User: The target is a DUF3135 domain-containing protein from Ramlibacter: MDRMHPDVRARYRVLQQEADFALWRAREGNHEMRSRLQAALRNEGPAPADPELQELRRLEADAEAKYRELRDFLRAEFERVPVA

The starting antibody Fv, numbered sequentially along each chain, is: VH: EVKLEESGGGLVQPGGSMKLSCAASGFTFSDYDMNWVRQSPEKGLEWVAEIGPKSKGSAIYYAESVKERFTILRDDSKSSVYLQMNSLRAEDTGIYYCSRDDNQPGPGSLFRMDVWGAGTTVTVSS VL: DIQMTQSPTSLSASVGETVTITCRTSENVFIFLTWYQQKQGKSPQVLVYNIYRLEDGVPSRFSGSGSGTQYSLKINSLQPEDFGTYYCQHNLLFPITFGGGTKLEIK

In silico complex, binder last:
């Protein structure tokens, strides 16, 4: 499809923005956790606690779910395969 | 242990037919997308077909190069996926792998072919 | 179809060096970018998925990066067991496509 219907484009934009934001949050959390783990290995601070690791996993799962929704949307709009 | 095992390859003449099988074990087969991917020196890795789980309507997709000549099938009761290949051409020669794509909701899922079989070789000799 | 262009096609490097393999895509593939390693005579194995995520059991000397239409796999402190062929792959839309591969030879 060379051009999206305006309603489809609007939906695509929302899904992309939500997925990109969720990914950004997960990556910020991951970067912080890696930094703290490296510092802990150097005896320069405590290792992350279990609730903090669980929150990071939740952020990662949220980002994955939003990208799944984006992919499902795109596949339905542009690459839908007819059933025989 | 999660395992995929392909069989059914061999030598076939152009225009001939061949059916590949892939037997799965160690996981809930009915929950996964299953794929065939082939490999040749000329083209490298080339995705061939995918069949989805029943929960997604068992949706089927083909590469354009094999569409209408190949049929992918799954039998959840036997934990197996098949590839029926008809009207074979020299360009279909290669190693055929089956792979699963982790399509479960949840952390770390979705977006990779995480288990591959060892492959079965198909040679279409003219 | 989304085209995947890998560079370089082949690469020779010494143990201990750092190498980078690049994958350019004709469209944004978002997080749907996976790197596979294939050793001679074996099937491909996942190294990195979702652009950045290491598959379990993959050494931390491997890392992935990128966004939009350009993605990279980096191998720090190359080891003898790292030789083989590396492929990028997207699974955003059908057809699923792979890059042409990068053969890494240890010298």
């Amino acid at each position: 499809m060379d051009r999206m219907h305006p309603d489809v484009r609007a939906r695509y934009r929302v899904l992309q923005q939500e997925a990109d934001f969720a990914l950004w949050r997960a990556r910020e959390g991951n970067h912080e956790m890696r930094s703290r783990l490296q510092a802990a290995l150097r005896n320069e601070g405590p290792a992350p606690a279990d609730p903090e690791l669980q929150e990071l996993r939740r952020l990662e799962a949220d980002a994955e779910a939003k990208y799944r929704e984006l992919r499902d949307f795109l596949r339905a709009e542009f690459e839908r395969v007819p059933v025989a | 242990e999660v395992k995929l095992e392909e069989s059914g390859g061999g030598l076939v003449q152009p225009g001939g037919s061949m059916k590949l099988s892939c037997a799965a074990s160690g996981f809930t087969f009915s929950d996964y997308d299953m794929n065939w991917v082939r490999q040749s020196p000329e083209k490298g890795l080339e995705w061939v077909a995918e069949i989805g789980p029943k929960s997604k309507g068992s949706a089927i997709y083909y590469a354009e190069s094999v569409k209408e000549r190949f049929t992918i099938l799954r039998d959840d009761s036997k934990s197996s996926v098949y590839l029926q290949m008809n009207s074979l051409r020299a360009e279909d020669t290669g190693i055929y792998y089956c792979s699963r794509d982790d399509n479960q909701p949840g952390p770390g899922s979705l977006f990779r072919m995480d288990v591959w079989g060892a492959g079965t070789t198909v040679t279409v000799s003219s | 179809d989304i085209q995947m262009t890998q560079s370089p096609t082949s690469l020779s490097a010494s143990v201990g060096e750092t190498v980078t393999i690049t994958c350019r895509t004709s469209e944004n593939v978002f997080i749907f970018l996976t790197w596979y390693q294939q050793k001679q005579g074996k099937s491909p194995q996942v190294l990195v998925y979702n652009i950045y995520r290491l598959e379990d059991g993959v050494p931390s000397r491997f890392s992935g990066s990128g966004s939009g239409t350009q993605y990279s796999l980096k191998i720090n402190s190359l080891q003898p067991e790292d030789f083989g062929t590396y492929y990028c792959q997207h699974n955003l839309l059908f057809p699923i496509t792979f890059g042409g591969g990068t053969k890494l030879e240890i010298k």

Expert: All structures and outcomes here come from computational prediction, not measurement.

User: Light F32 rests against target Y67 and R71, and light Y52 hydrogen-bonds to target R27. What does light F32V+Y52W do?

Expert: Predicted affinity falls sharply, and no reliable binding arrangement emerges. Valine may be too small or tryptophan too bulky; this variant cannot separate them.

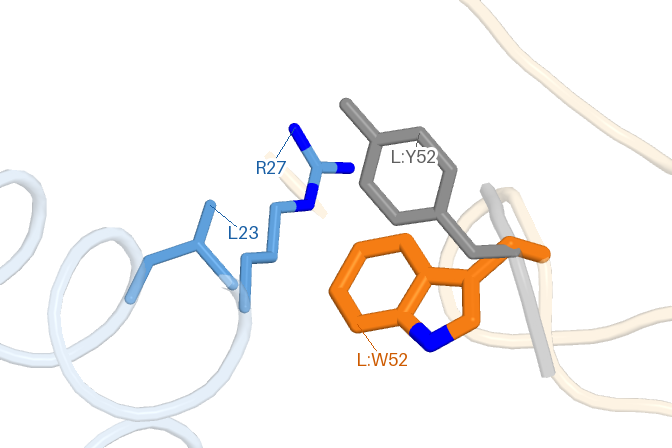
Light Y52W near target L23 and R27, with the old side chain gray, the new orange and target residues blue. Here and below, any dashes link polar atoms that lie close in one sampled model; some don't hold up in repeat predictions, and the text doesn't count them.

User: Heavy N103 hydrogen-bonds to target R68, and heavy G106 grazes target E64. What about heavy N103D+G106S?

Expert: Predicted binding is stronger, making this the parent sequence. Heavy D103 keeps a backbone hydrogen bond to target R68 and forms salt bridges with R68 and R71. Heavy S106 makes no lasting contact, so charge pairing is the likelier cause.

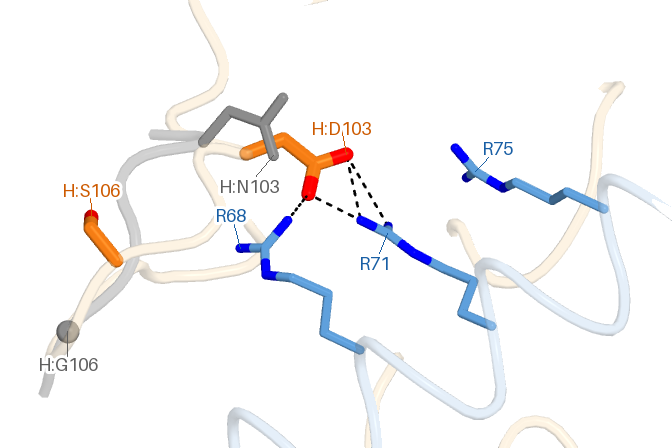
Heavy N103D+G106S with target R68, R71 and R75.

User: Heavy D103W+Q104D replaces that aspartate and a glutamine whose backbone bonds to target R68. How does it fare?

Expert: It scores far below the parent sequence. The antibody shifts: heavy W103 meets target A63 and E64, heavy D104 has no stable partner, and light R53 loses target E60. Trading paired charges for bulk probably contributes.

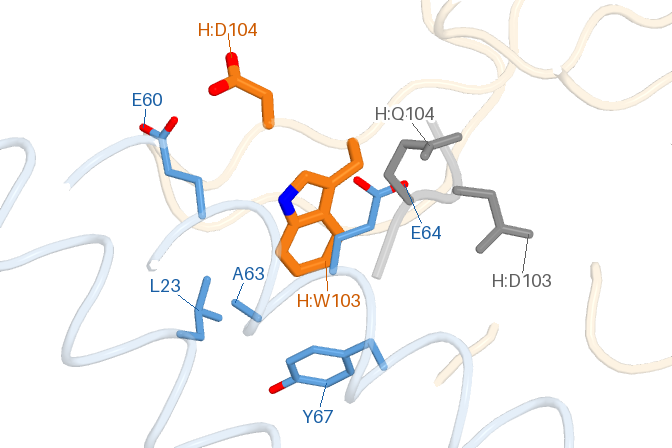
Heavy D103W+Q104D near target A63 and E64, with the old binder overlaid on the new pose.

User: Light I31 contacts target L23 and Y67; light L93 contacts target L74, R75 and F78. And light I31L+L93G?

Expert: Predicted binding is much weaker, with no dependable pose. Glycine removes a hydrophobic side chain and may loosen the loop, though leucine's different branching could also matter.

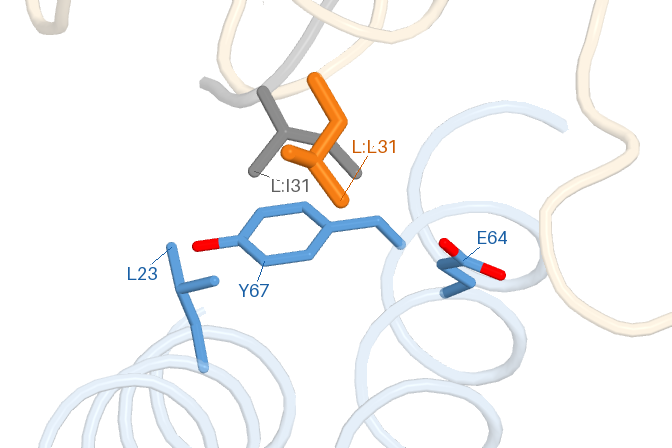
Light I31L with target L23, E64 and Y67.

User: Light Y52 bonds to target R27, and light R53 pairs with target E60 and E64. What follows from light Y52R+R53I?

Expert: Predicted affinity falls steeply, and the antibody cannot be placed confidently. Charge is a plausible cause: arginine would face target R27, while isoleucine cannot pair with the glutamates.

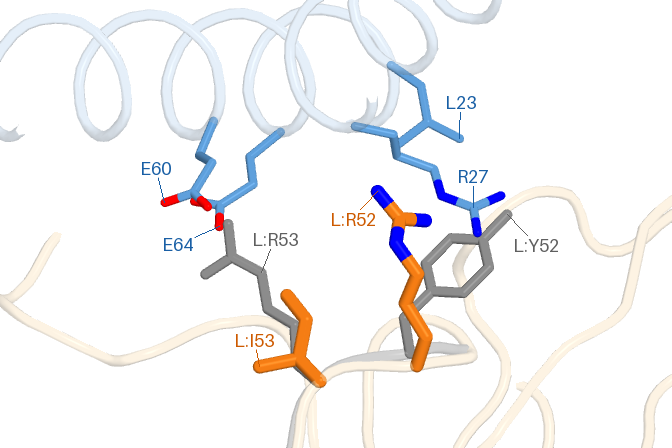
Light Y52R+R53I overlaid on the earlier pose, near target R27, E60 and E64.

User: Light F30 sits among target Y12, Q16, Y67 and L70. What if light F30L+L93G changes it along with the leucine on target L74, R75 and F78?

Expert: The variant scores far below the parent sequence and has no trustworthy pose. Lost packing at either site could explain this.

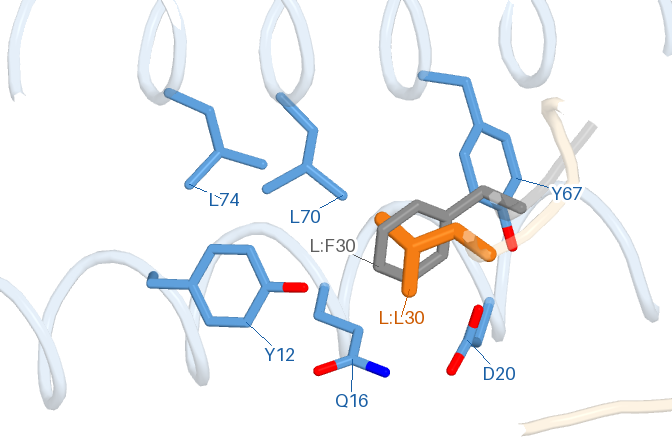
Light F30L among target Y12, Q16, Y67 and L70.

User: Heavy D103 bridges target R68 and R71, while heavy P105 brushes R68. How about heavy D103N+P105F?

Expert: Predicted binding is weaker. Heavy N103 hydrogen-bonds to both arginines, and heavy F105 lies against target A65 and R68. The added packing apparently fails to offset the lost salt bridges.

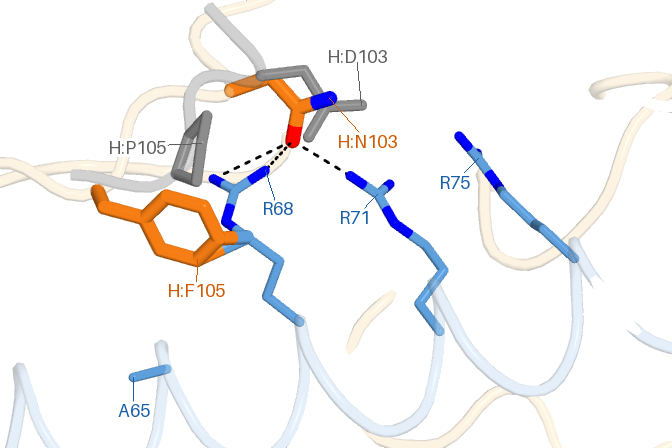
Heavy D103N+P105F with target A65, R68 and R71.

User: And heavy D103P + light F32I, replacing the same aspartate and the ring on target Y67 and R71?

Expert: Predicted affinity falls. Heavy P103 scarcely reaches target R68, and light I32 retains only target R71. Heavy D102 takes over the salt bridges, perhaps cushioning the loss.

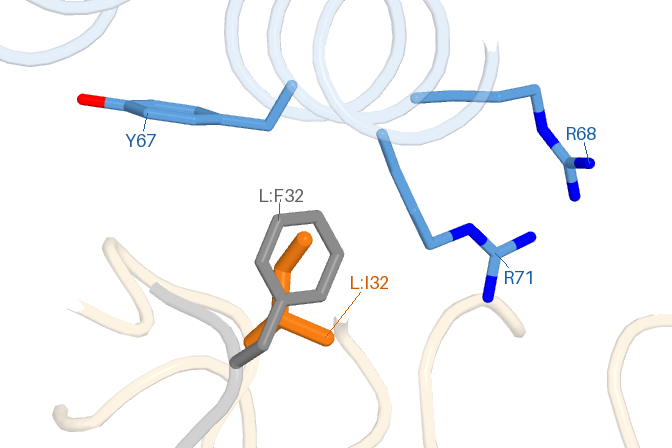
Light F32I with target Y67, R68 and R71.

User: Heavy S109 hydrogen-bonds to target R68, and light F30 occupies the patch around target Y12. What does heavy S109M + light F30Y give?

Expert: It scores below the parent sequence. Light Y30 gains hydrogen bonds to target Y12 and Q16, while heavy M109 trades its bond for packing against target E64. Either that trade or crowding by the tyrosine hydroxyl may be responsible.

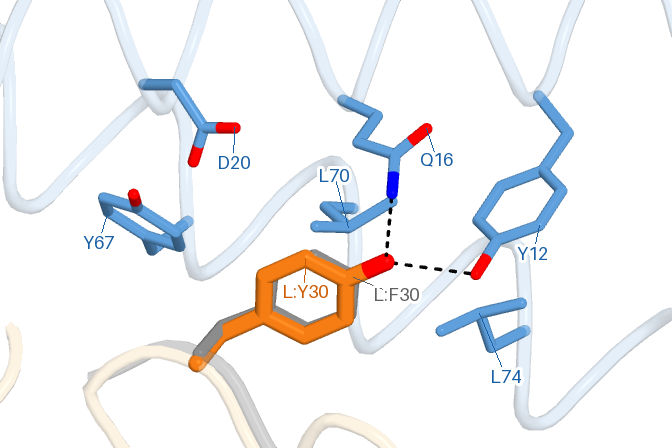
Light F30Y among target Y12, Q16, Y67 and L70.

User: Heavy P105 skims target R68, and heavy S109 bonds to it. What about heavy P105Q+S109T?

Expert: Predicted affinity is essentially unchanged, so the parent sequence stays. Both new residues press against target R68. Threonine keeps the hydrogen bond, presumably through its hydroxyl, and adds a backbone bond to target E64 without evident benefit.

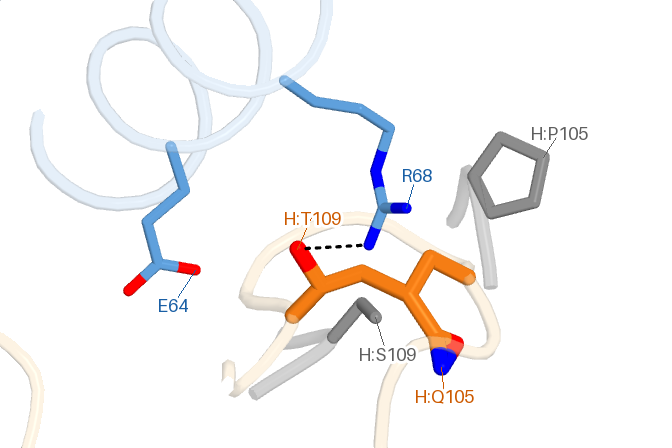
Heavy P105Q+S109T with target E64 and R68.

User: Heavy L110 grazes target E64; light F30 contacts target Y12, Q16, Y67 and L70. How does heavy L110R + light F30H do?

Expert: Predicted affinity rises, and this becomes the parent sequence. Light H30 keeps those contacts and hydrogen-bonds to target Y12, while heavy R110 remains marginal. Light N50 gains a bond to target E64, and light Y52 loses its bond to target R27. A compact polar ring may suit the partly polar patch, but neither replacement is isolated.

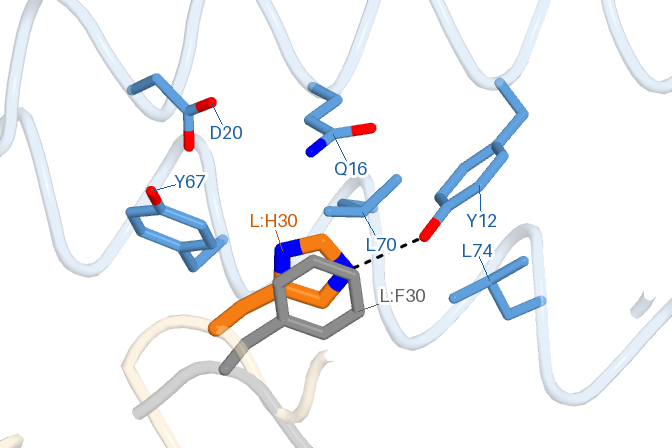
Light F30H among target Y12, Q16, Y67 and L70.

User: Heavy S109 bonds to target R68, and light L93 now touches target M1, L74 and R75. And heavy S109Q + light L93G?

Expert: Predicted binding is far weaker, with no reliable placement. Every variant containing light L93G behaves this way, which implicates it, although it never appears alone.

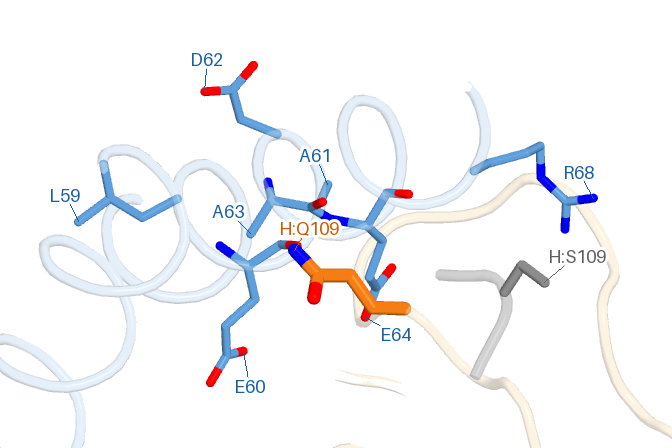
Heavy S109Q overlaid on the earlier pose, near target E64 and R68.

User: Light Y52S+L93P replaces that leucine and the tyrosine against target R27 and N30. What happens?

Expert: Predicted affinity falls a long way. The pose moves, light S52 has no steady partner, and light P93 holds only target L74. Light H30 and I31 also lose contacts, suggesting that the replaced side chains help position the chain.

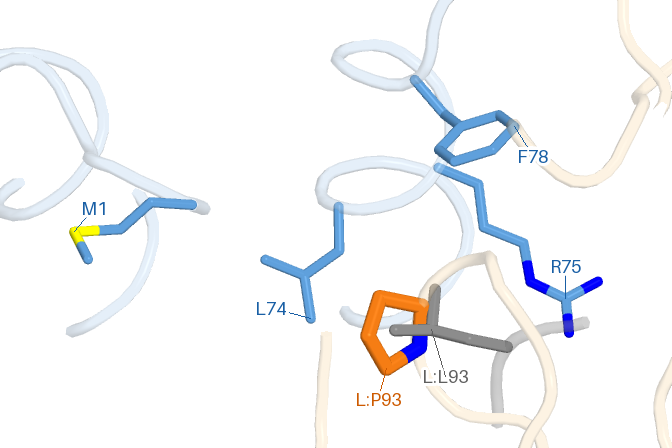
Light L93P with target M1, L74, R75 and F78.

User: Heavy G108 brushes target E64, and light H30 bonds to target Y12. What about heavy G108D + light H30F?

Expert: It scores about level with the parent sequence, which is kept. Heavy D108 finds no stable contact, and light F30 fills the same patch without the hydrogen bond, so that bond seems dispensable.

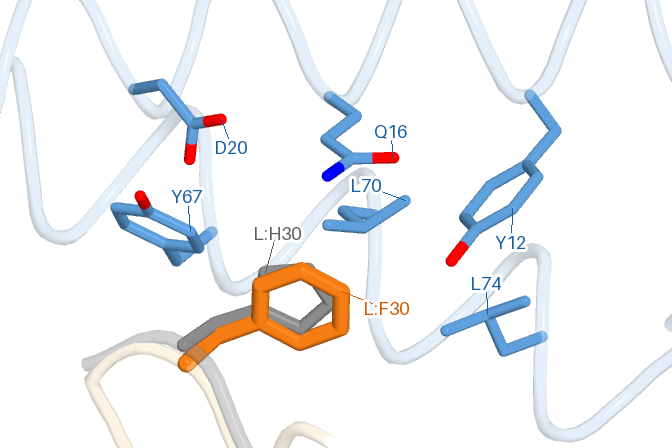
Light H30F among target Y12, Q16, Y67 and L70.

User: Heavy R110 just reaches target E64, and light Y52 lies on target R27 and N30. And heavy R110Y + light Y52F?

Expert: Predicted binding is similar, and neither replacement is kept. Heavy Y110 makes no lasting contact, while light F52 still covers target R27. Neither the old arginine nor the old hydroxyl appears essential.

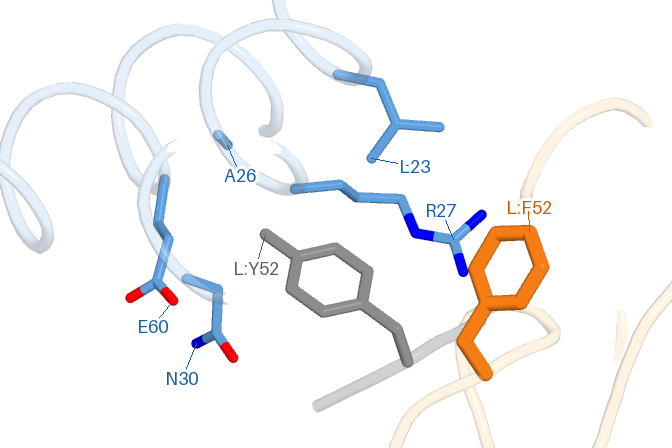
Light Y52F near target R27 and N30.

User: Light Y52W+L54M changes that same tyrosine and a leucine grazing target R34. What results?

Expert: Predicted affinity holds roughly steady, and the parent sequence stands. Light W52 rests on target R27; light M54 has no consistent contact. Tryptophan's acceptability here points to light F32V as the problem in the first variant, although the backgrounds differ.

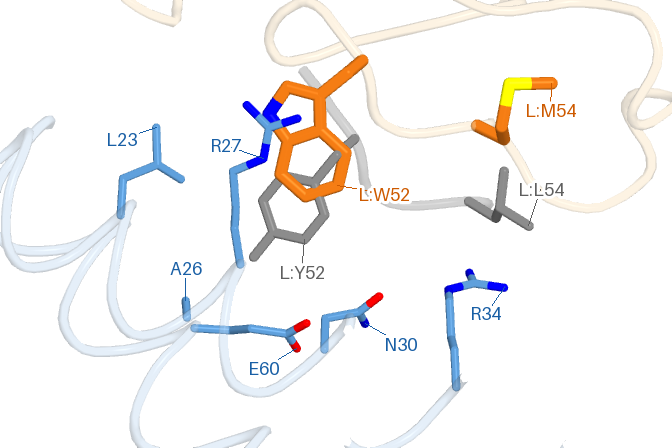
Light Y52W+L54M with target R27, N30 and R34.

User: Neither heavy D101 nor heavy R112 steadily touches the target. What does heavy D101E+R112A do?

Expert: It scores above the parent sequence and takes its place. Heavy E101 only brushes target R71, and heavy A112 has no steady contact. Hydrogen bonds appear from the heavy S109 backbone to target E64 and from light N91 to target R75. Direct contacts explain little; altered loop shape or less positive charge near the target's arginines may help.

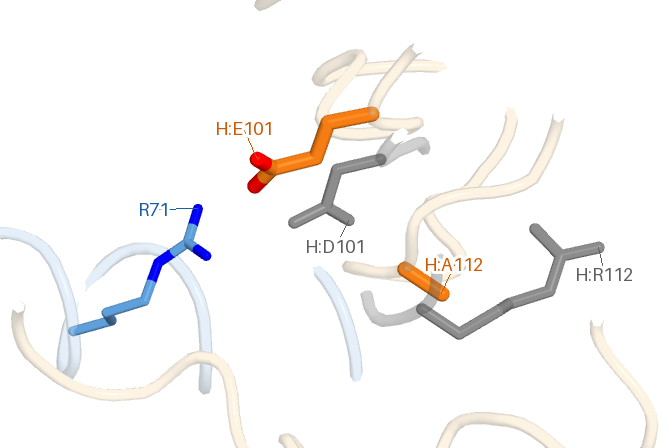
Heavy D101E+R112A with target R71.

User: Light N28 skims target Q16, and light F32 contacts target Y67 and R71. How about light N28T+F32W?

Expert: Predicted binding is much weaker. Light T28 grazes target Y12, and light W32 additionally reaches target L70. However, light H30 loses target Y67, light I31 loses target L23, and heavy D103 loses its backbone bond to target R68. The larger ring probably displaces its neighbours.

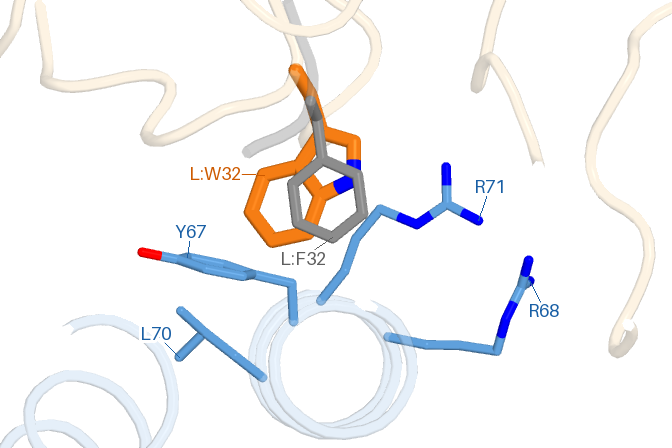
Light F32W with target Y67, R68, L70 and R71.

User: Which design is best overall?

Expert: The one carrying heavy D101E+N103D+G106S+L110R+R112A and light F30H, with predicted binding far stronger than at the start: VH: EVKLEESGGGLVQPGGSMKLSCAASGFTFSDYDMNWVRQSPEKGLEWVAEIGPKSKGSAIYYAESVKERFTILRDDSKSSVYLQMNSLRAEDTGIYYCSREDDQPSPGSRFAMDVWGAGTTVTVSS VL: DIQMTQSPTSLSASVGETVTITCRTSENVHIFLTWYQQKQGKSPQVLVYNIYRLEDGVPSRFSGSGSGTQYSLKINSLQPEDFGTYYCQHNLLFPITFGGGTKLEIK

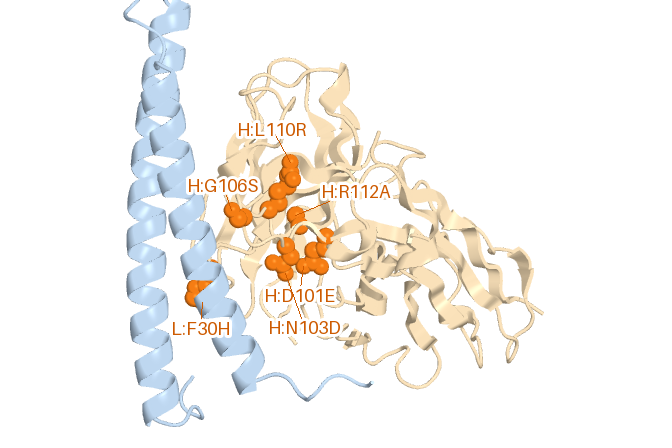
The final complex, with the target pale blue, the binder pale orange and changed side chains as orange spheres.

User: What does this target want from a binder?

Expert: The predictions favor matched charges: aspartate at heavy 103 for target R68 and R71, and arginine at light 53 for target E60 and E64. A small hydroxyl side chain suits heavy 109, and heavy E101 with A112 helps as a pair.

For packing, they favor histidine or phenylalanine at light 30, phenylalanine at light 32 against target Y67 and R71, an aromatic at light 52 over target R27, and leucine at light 93 against target L74 and R75. Heavy F111 and light N91, L92 and F94 also carry the modelled interface but are never varied.

They disfavor shrinking or enlarging light 32, glycine or proline at light 93, and removing the salt-bridging charges. Because all replacements come in pairs, these single-position preferences remain inferences.